User: The target is a YCII-related domain-containing protein from Mycobacteriaceae, possibly just one domain of it. Where does this 87-residue minibinder sit?

Target: MSAAPASLFLFRLIPPRPDFAQTMTDVEQQAMAQHMTYWETLLAAGRVVVYGPVADPEGVWGLGVLRAGDRAEALAIADADPSVVAGINTYEVLEILNGATG

Starting binder: SSAAALLAAMFFGGGSSNPVEQVERWADELLELMDEGEVDEDIIRVFYSFARALADNEPDRRRARRIRRRADRAYRRLRRELRRRRR

The two are predicted to dock like this:
């Protein structure tokens, strides 16, 4: 009765300010530690193709490529990110059309 | 700066499934950046605070203690090496 993920979704985690990494409060640091655990759990469950920081000259941001049955599922995963729940980070979710993985 | 990018990578990136090893790898990367003049006491404190936050959020008590010990050890090593290089 389980279904394999049918689609791939780009998840972009957006920090609240350009110097976030250097200026994180204790509360923000705790939320980001929980965020790290959350994504490791998703990876272990086979829900993530890749996740990691992107070295953007405009500032580092977080990338995830999610396996989800539809956009509503991908959004639910994004909404549950502890850094999003804490109100620290925002995100974008976009479907990857005709994605290929190795 | 490379140090700022490393800090951001710590917070936004994938860690190892073994956080004890991850703390040591980040400390080694910071040491390399010290040779380039990019690491100061403030950056070492940010690293230490986050390494301690990982221990705080680790559900396995024995693993949490190991992360904490490695964070403390790495912090002492980084501070010692920073002083040595500032001559």
């Amino acid at each position: 009765m389980s279904a394999a993920p049918a689609s791939l979704f780009l998840f972009r985690l957006i920090p609240p300010r350009p110097d976030f990494a250097q200026t994180m409060t204790d509360v923000e640091q705790q939320a980001m530690a929980q965020h790290m655990t959350y994504w490791e759990t998703l990876l272990a469950a086979g829900r993530v193709v890749v996740y990691g920081p992107v070295a953007d000259p405009e500032g580092v941001w977080g990338l995830g490529v999610l396996r989800a049955g539809d956009r509503a599922e991908a959004l639910a995963i994004a909404d549950a990110d502890p850094s999003v729940v804490a109100g620290i980070n925002t995100y974008e979710v976009l479907e990857i059309l005709n994605g290929a993985t190795g | 700066s490379s140090a700022a990018a490393l800090l951001a990578a710590m917070f936004f990136g994938g860690g190892s499934s073994n956080p004890v090893e991850q703390v040591e790898r980040w400390a080694d990367e910071l040491l390399e950046l010290m040779d380039e003049g990019e690491v100061d006491e403030d950056i070492i404190r940010v690293f230490y605070s986050f390494a301690r936050a990982l221990a705080d959020n680790e559900p396995d008590r024995r693993r949490a203690r190991r992360i904490r010990r490695r964070a403390d050890r790495a912090y002492r090593r980084l501070r010692r090496e920073l002083r040595r290089r500032r001559r």

Expert: Mainly its first and third helices cover a largely nonpolar patch around target Phe20, Met32 and Met36, edged by glutamines. All structures and outcomes here are computed, not measured.

User: Is p.Arg66Ala in the binder a gain or a loss?

Expert: A predicted loss. Arg66, in helix 4, has no stable target contact, yet the mutant finds no reliable pose. The contacts don't explain this.

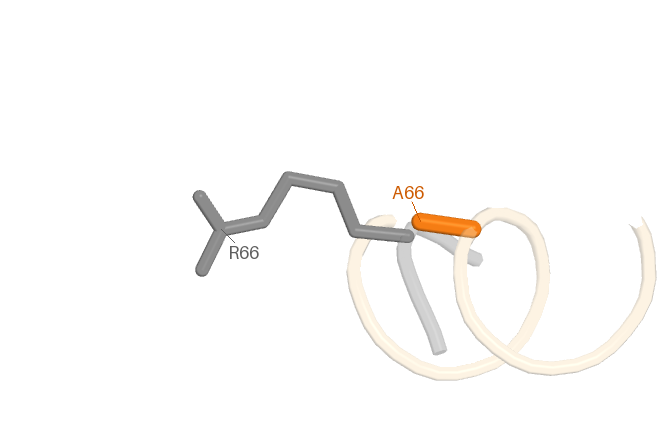
Binder p.Arg66Ala, with no target residue nearby; close-ups show old side chains gray, new ones orange and target residues blue. The close-ups each come from a single predicted structure, whose polar contacts are dashed; the description keeps to bonds found in a majority of the models.

User: Suppose p.Phe11Val is introduced. What happens?

Expert: Predicted binding improves greatly, making this the running best. In helix 1, valine keeps phenylalanine's contacts with target Ala21 and Met24 and adds Met32. The smaller side chain may let the helices seat better.

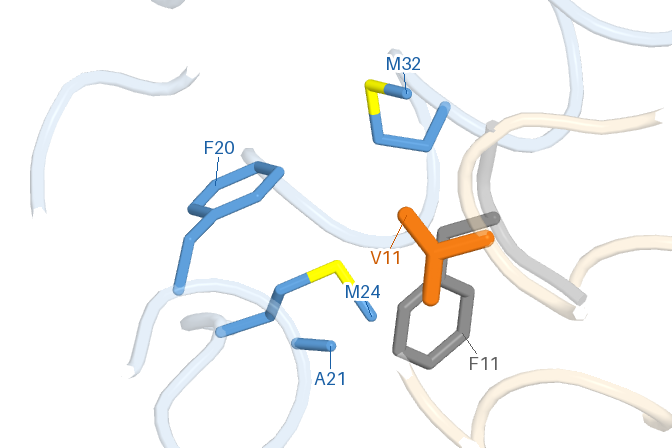
p.Phe11Val with target Phe20, Ala21, Met24 and Met32.

User: Is p.Phe12Val beneficial?

Expert: No, it is predicted to be highly detrimental, with no dependable pose. Phe12 nestles among target Leu13, Pro15, Phe20, Met32, Trp61 and Gly62, a pocket valine probably cannot fill.

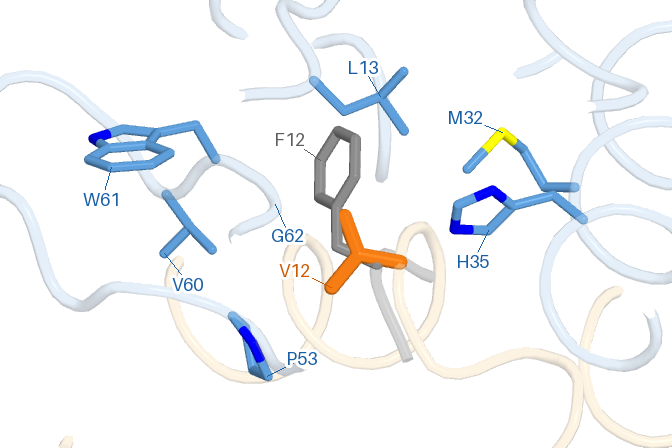
p.Phe12Val, overlaid on the earlier pose, with target Leu13, Met32, Trp61 and Gly62.

User: Does p.Val11Ala with p.Arg66Glu make the binder stick better?

Expert: No, modelled binding worsens. Alanine keeps target Ala21 and Met24 but loses Met32, suggesting it is too small. Glu66 makes no lasting contact, but could also contribute.

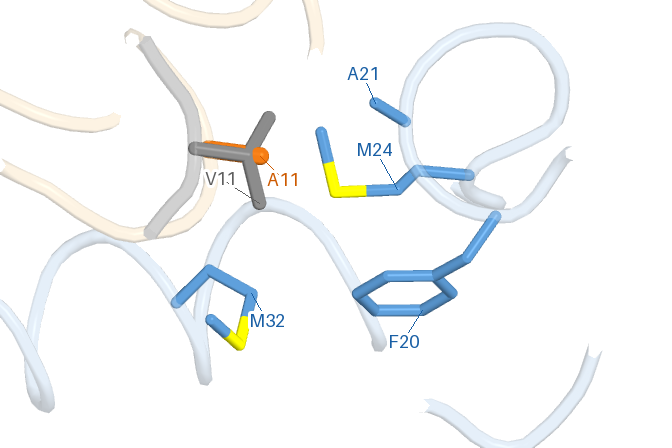
p.Val11Ala with target Phe20, Ala21, Met24 and Met32.

User: Is p.Leu7Glu with p.Phe50Tyr a gain or a loss?

Expert: A large predicted loss, leaving no credible pose. Leu7 rests against target Gln22, and helix 3's Phe50 against Met32, Ala33 and Met36. Either a new charge or a buried hydroxyl could be costly.

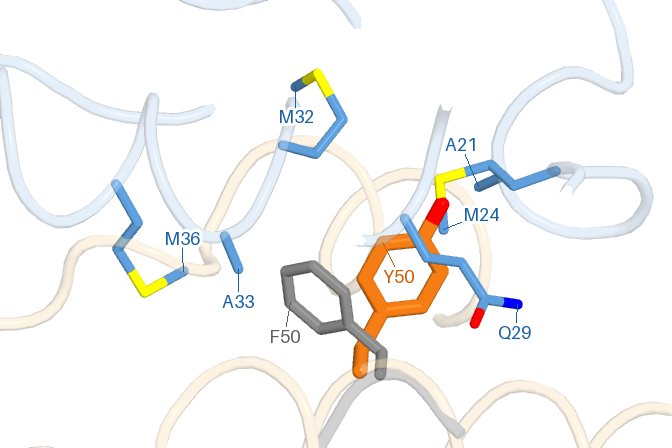
p.Phe50Tyr, overlaid on the earlier pose, with target Met32, Ala33 and Met36.

User: Suppose p.Leu7Glu comes with p.Ala53Pro instead?

Expert: Predicted binding weakens sharply, again without a reliable pose. Ala53 touches target Gln29, and proline may distort helix 3. Both mutants share Glu7, but neither isolates it.

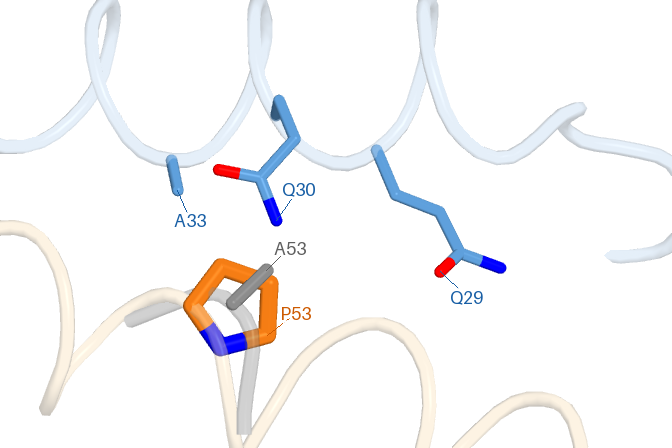
p.Ala53Pro, overlaid on the earlier pose, with target Gln29, Gln30 and Ala33.

User: Is p.Val11Ile with p.Asn57Asp beneficial?

Expert: No, the pair is computed to be strongly detrimental. Isoleucine adds target Phe20 to valine's contacts, while aspartate trades Asn57's hydrogen bonds with target Gln30 and Gln34 for one with Thr37. Crowding, the lost bonds or both may be responsible.

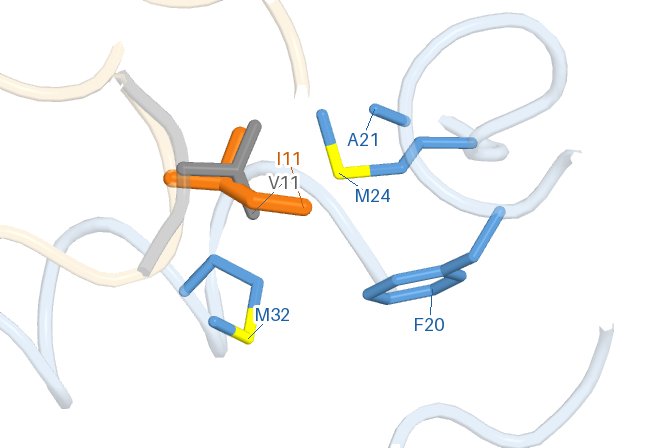
p.Val11Ile with target Phe20, Ala21, Met24 and Met32.

User: Does p.Gly14Glu with p.Leu54Gly improve binding?

Expert: No, the prediction is far worse, with no settled pose. Loop residue Gly14 grazes target Tyr51, Gly52 and Pro53, where glutamate may not fit. Glycine at 54 removes the side chain covering target Ala33 and Met36 and may loosen helix 3.

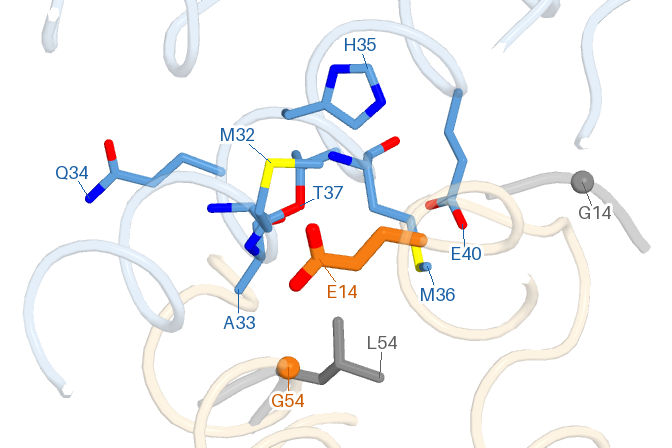
p.Gly14Glu and p.Leu54Gly, overlaid on the earlier pose, with target Ala33, Met36 and Glu40.

User: Is p.Asp42Gln with p.Val46Gln a gain or a loss?

Expert: A predicted gain, and both join the running best. In helix 3, Asp42 has no steady contact and Val46 meets only target Gln22. Gln42 hydrogen-bonds to Gln22's backbone, while Gln46 lies along target Gln22, Thr23 and Met24 and bonds to Met24's backbone and Gln29. Long, neutral amides seem to suit this polar edge.

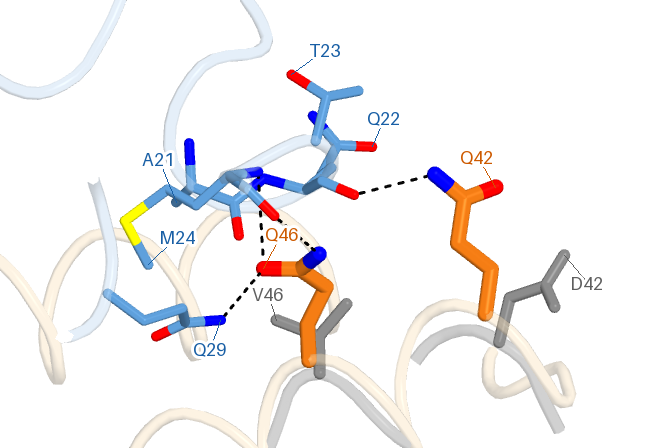
p.Asp42Gln and p.Val46Gln with target Gln22, Thr23, Met24 and Gln29.

User: Suppose p.Leu7Val and p.Ala8Ile are introduced?

Expert: Binding is expected to weaken greatly. Leu7 contacts target Ala21 and Gln22, whereas valine only brushes Ala21. Ile8 reaches both, besides alanine's partner Val60, but the backbone bonds from binder Gln42 to target Gln22 and binder Gln46 to target Met24 disappear. The redistributed bulk may shift the binder.

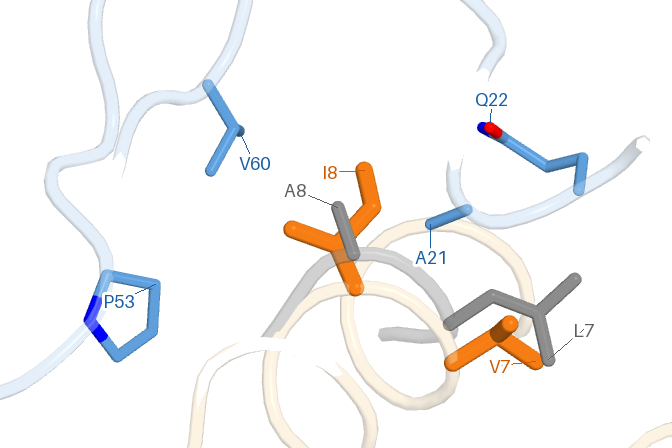
p.Leu7Val and p.Ala8Ile with target Ala21, Gln22, Pro53 and Val60.

User: Is p.Met10Ile with p.Ser49Gly beneficial?

Expert: Yes, it is predicted to help, and both enter the running best. Position 10 only skims target Met36 before and after, glycine loosens Ser49's contact with target Gln29, and binder Phe12 loses target Trp61. These contacts don't explain the gain.

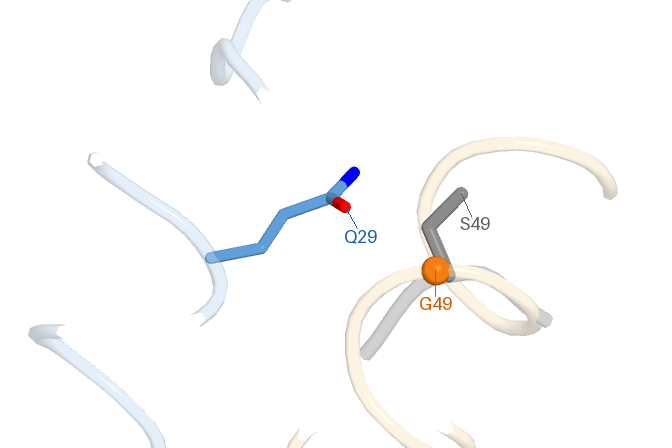
p.Ser49Gly with target Gln29.

User: Does p.Ile10Glu with p.Leu54Lys make it stick better?

Expert: No, predicted binding worsens. Glu10 still only grazes target Met36. Lys54 keeps Met36 but loses Ala33, and binder Trp26 loses Met36. Charges probably suit this nonpolar surface poorly.

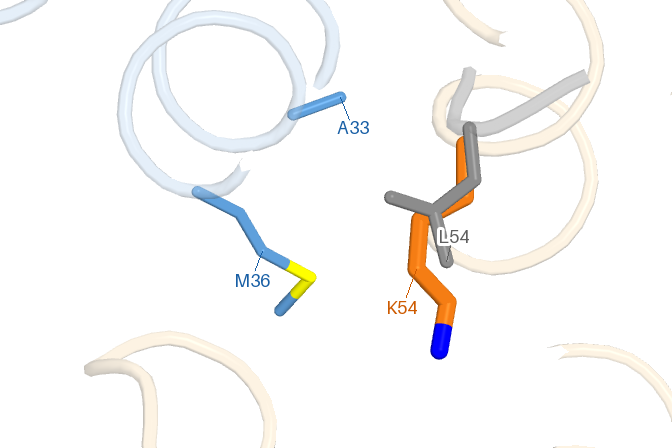
p.Leu54Lys with target Ala33 and Met36.

User: Is p.Ser17Gly with p.Glu24Arg a gain or a loss?

Expert: A predicted wash, so neither is kept. Loop position 17 only brushes target Glu40 either way, and position 24, in helix 2, has no steady partner.

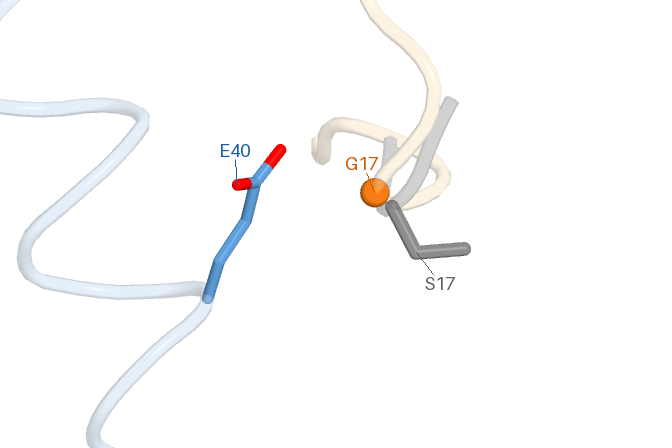
p.Ser17Gly with target Glu40.

User: Suppose p.Arg25His and p.Arg87Gln are introduced?

Expert: Little change is expected, and the running best stands. Neither helix 2's position 25 nor the last residue engages the target steadily, before or after.

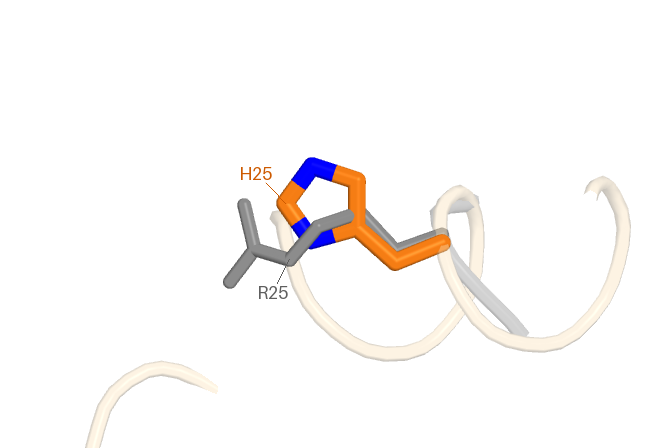
p.Arg25His, with no target residue nearby.

User: Is p.Ala27Lys with p.Glu81Asp beneficial?

Expert: No, it is predicted to be inconsequential and is not kept. Old and new side chains, in helices 2 and 4, lack lasting target contacts.

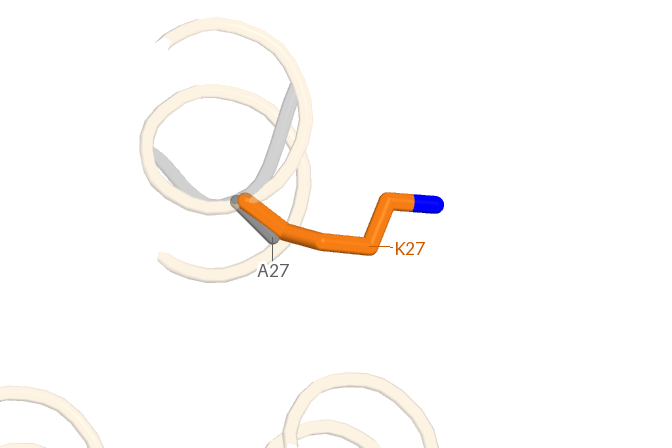
p.Ala27Lys, with no target residue nearby.

User: Does p.Asn57Lys improve binding?

Expert: No, modelled binding worsens. Lysine touches target Gln30 and Gln34 but hydrogen-bonds only to Gln30. Asparagine's amide, both donor and acceptor, seems better at bridging them.

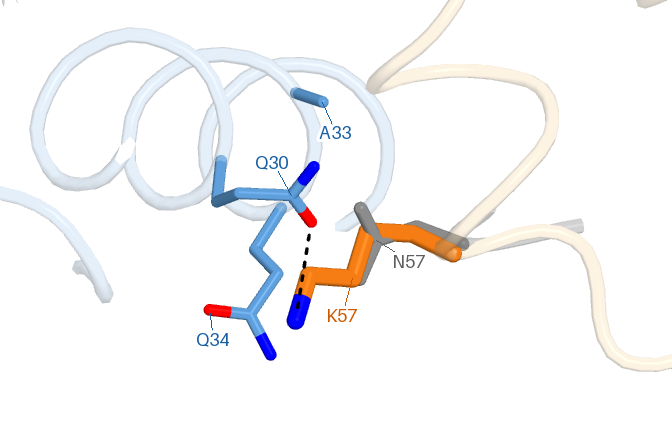
p.Asn57Lys with target Gln30, Ala33 and Gln34.

User: Is p.Phe50Leu with p.Asn57Asp a gain or a loss?

Expert: A predicted loss. Leucine retains target Met32, Ala33 and Met36, but Asp57 again swaps both glutamine bonds for target Thr37, and binder Asp56 loses its bond to Gln30. That disruption is a plausible cause, though leucine may contribute.

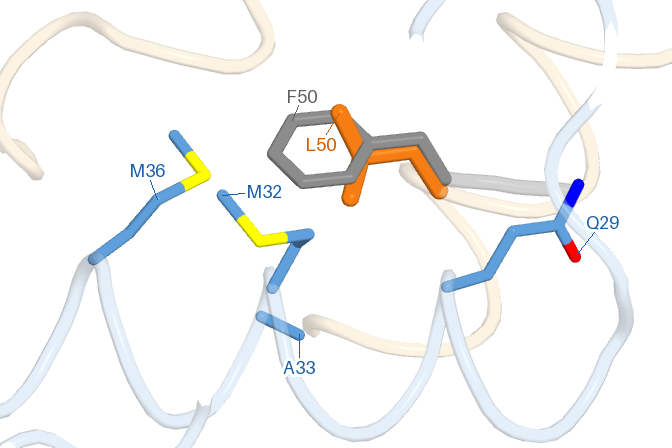
p.Phe50Leu with target Gln29, Met32, Ala33 and Met36.

User: Suppose p.Phe50Val and p.Leu54His are introduced?

Expert: Predicted binding falls steeply. Valine loses target Met32, Ala33 and Met36, merely grazing Met24 and Gln29, which probably leaves a cavity. His54 keeps leucine's partners but is more polar.

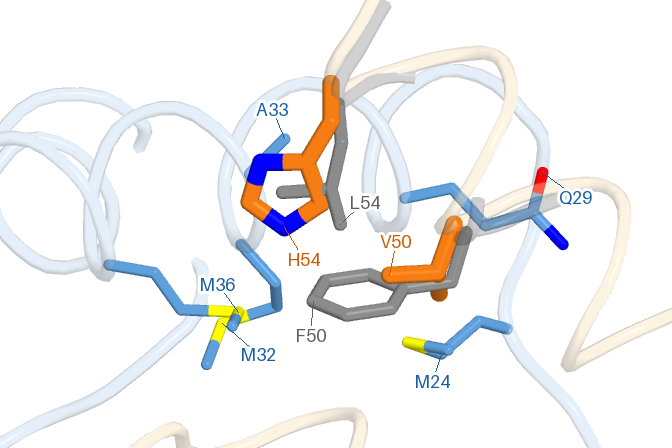
p.Phe50Val and p.Leu54His with target Met24, Gln29, Met32, Ala33 and Met36.

User: Which design is best overall?

Expert: The one carrying p.Met10Ile, p.Phe11Val, p.Asp42Gln, p.Val46Gln and p.Ser49Gly. It is predicted to bind far better than the start, with a confidently modelled interface.

Final binder: SSAAALLAAIVFGGGSSNPVEQVERWADELLELMDEGEVDEQIIRQFYGFARALADNEPDRRRARRIRRRADRAYRRLRRELRRRRR

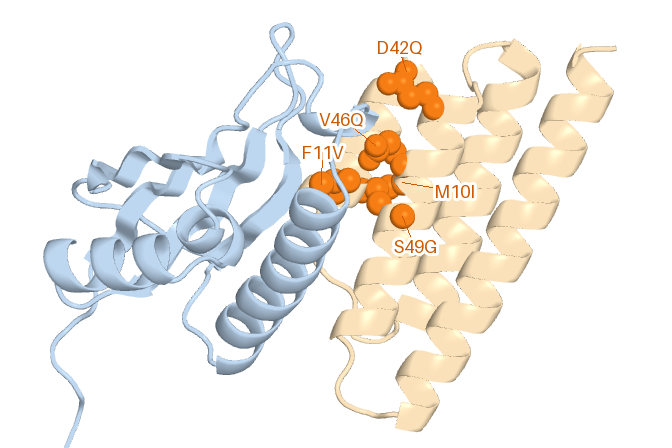
The final complex, target pale blue and binder pale orange, with side chains that differ from the start as orange spheres.

User: What does this target want from a binder?

Expert: The predictions favor a nonpolar center: a large aromatic at binder position 12 in the pocket by target Phe20, and compact valine at 11 against target Met24 and Met32. Less certainly, since those mutations come in pairs, they favor Phe50 and Leu54 over target Ala33 and Met36, and Leu7 with a small Ala8 on helix 1.

At the edges they favor neutral amides: binder Gln42 and Gln46 reaching the target's Gln22 and Met24 backbone and Gln29, and binder Asn57 bridging target Gln30 and Gln34.

They argue against shrinking Phe12, putting a charge at 57 or removing Arg66 and, more tentatively, against valine at 50, proline at 53 and charges on the nonpolar face.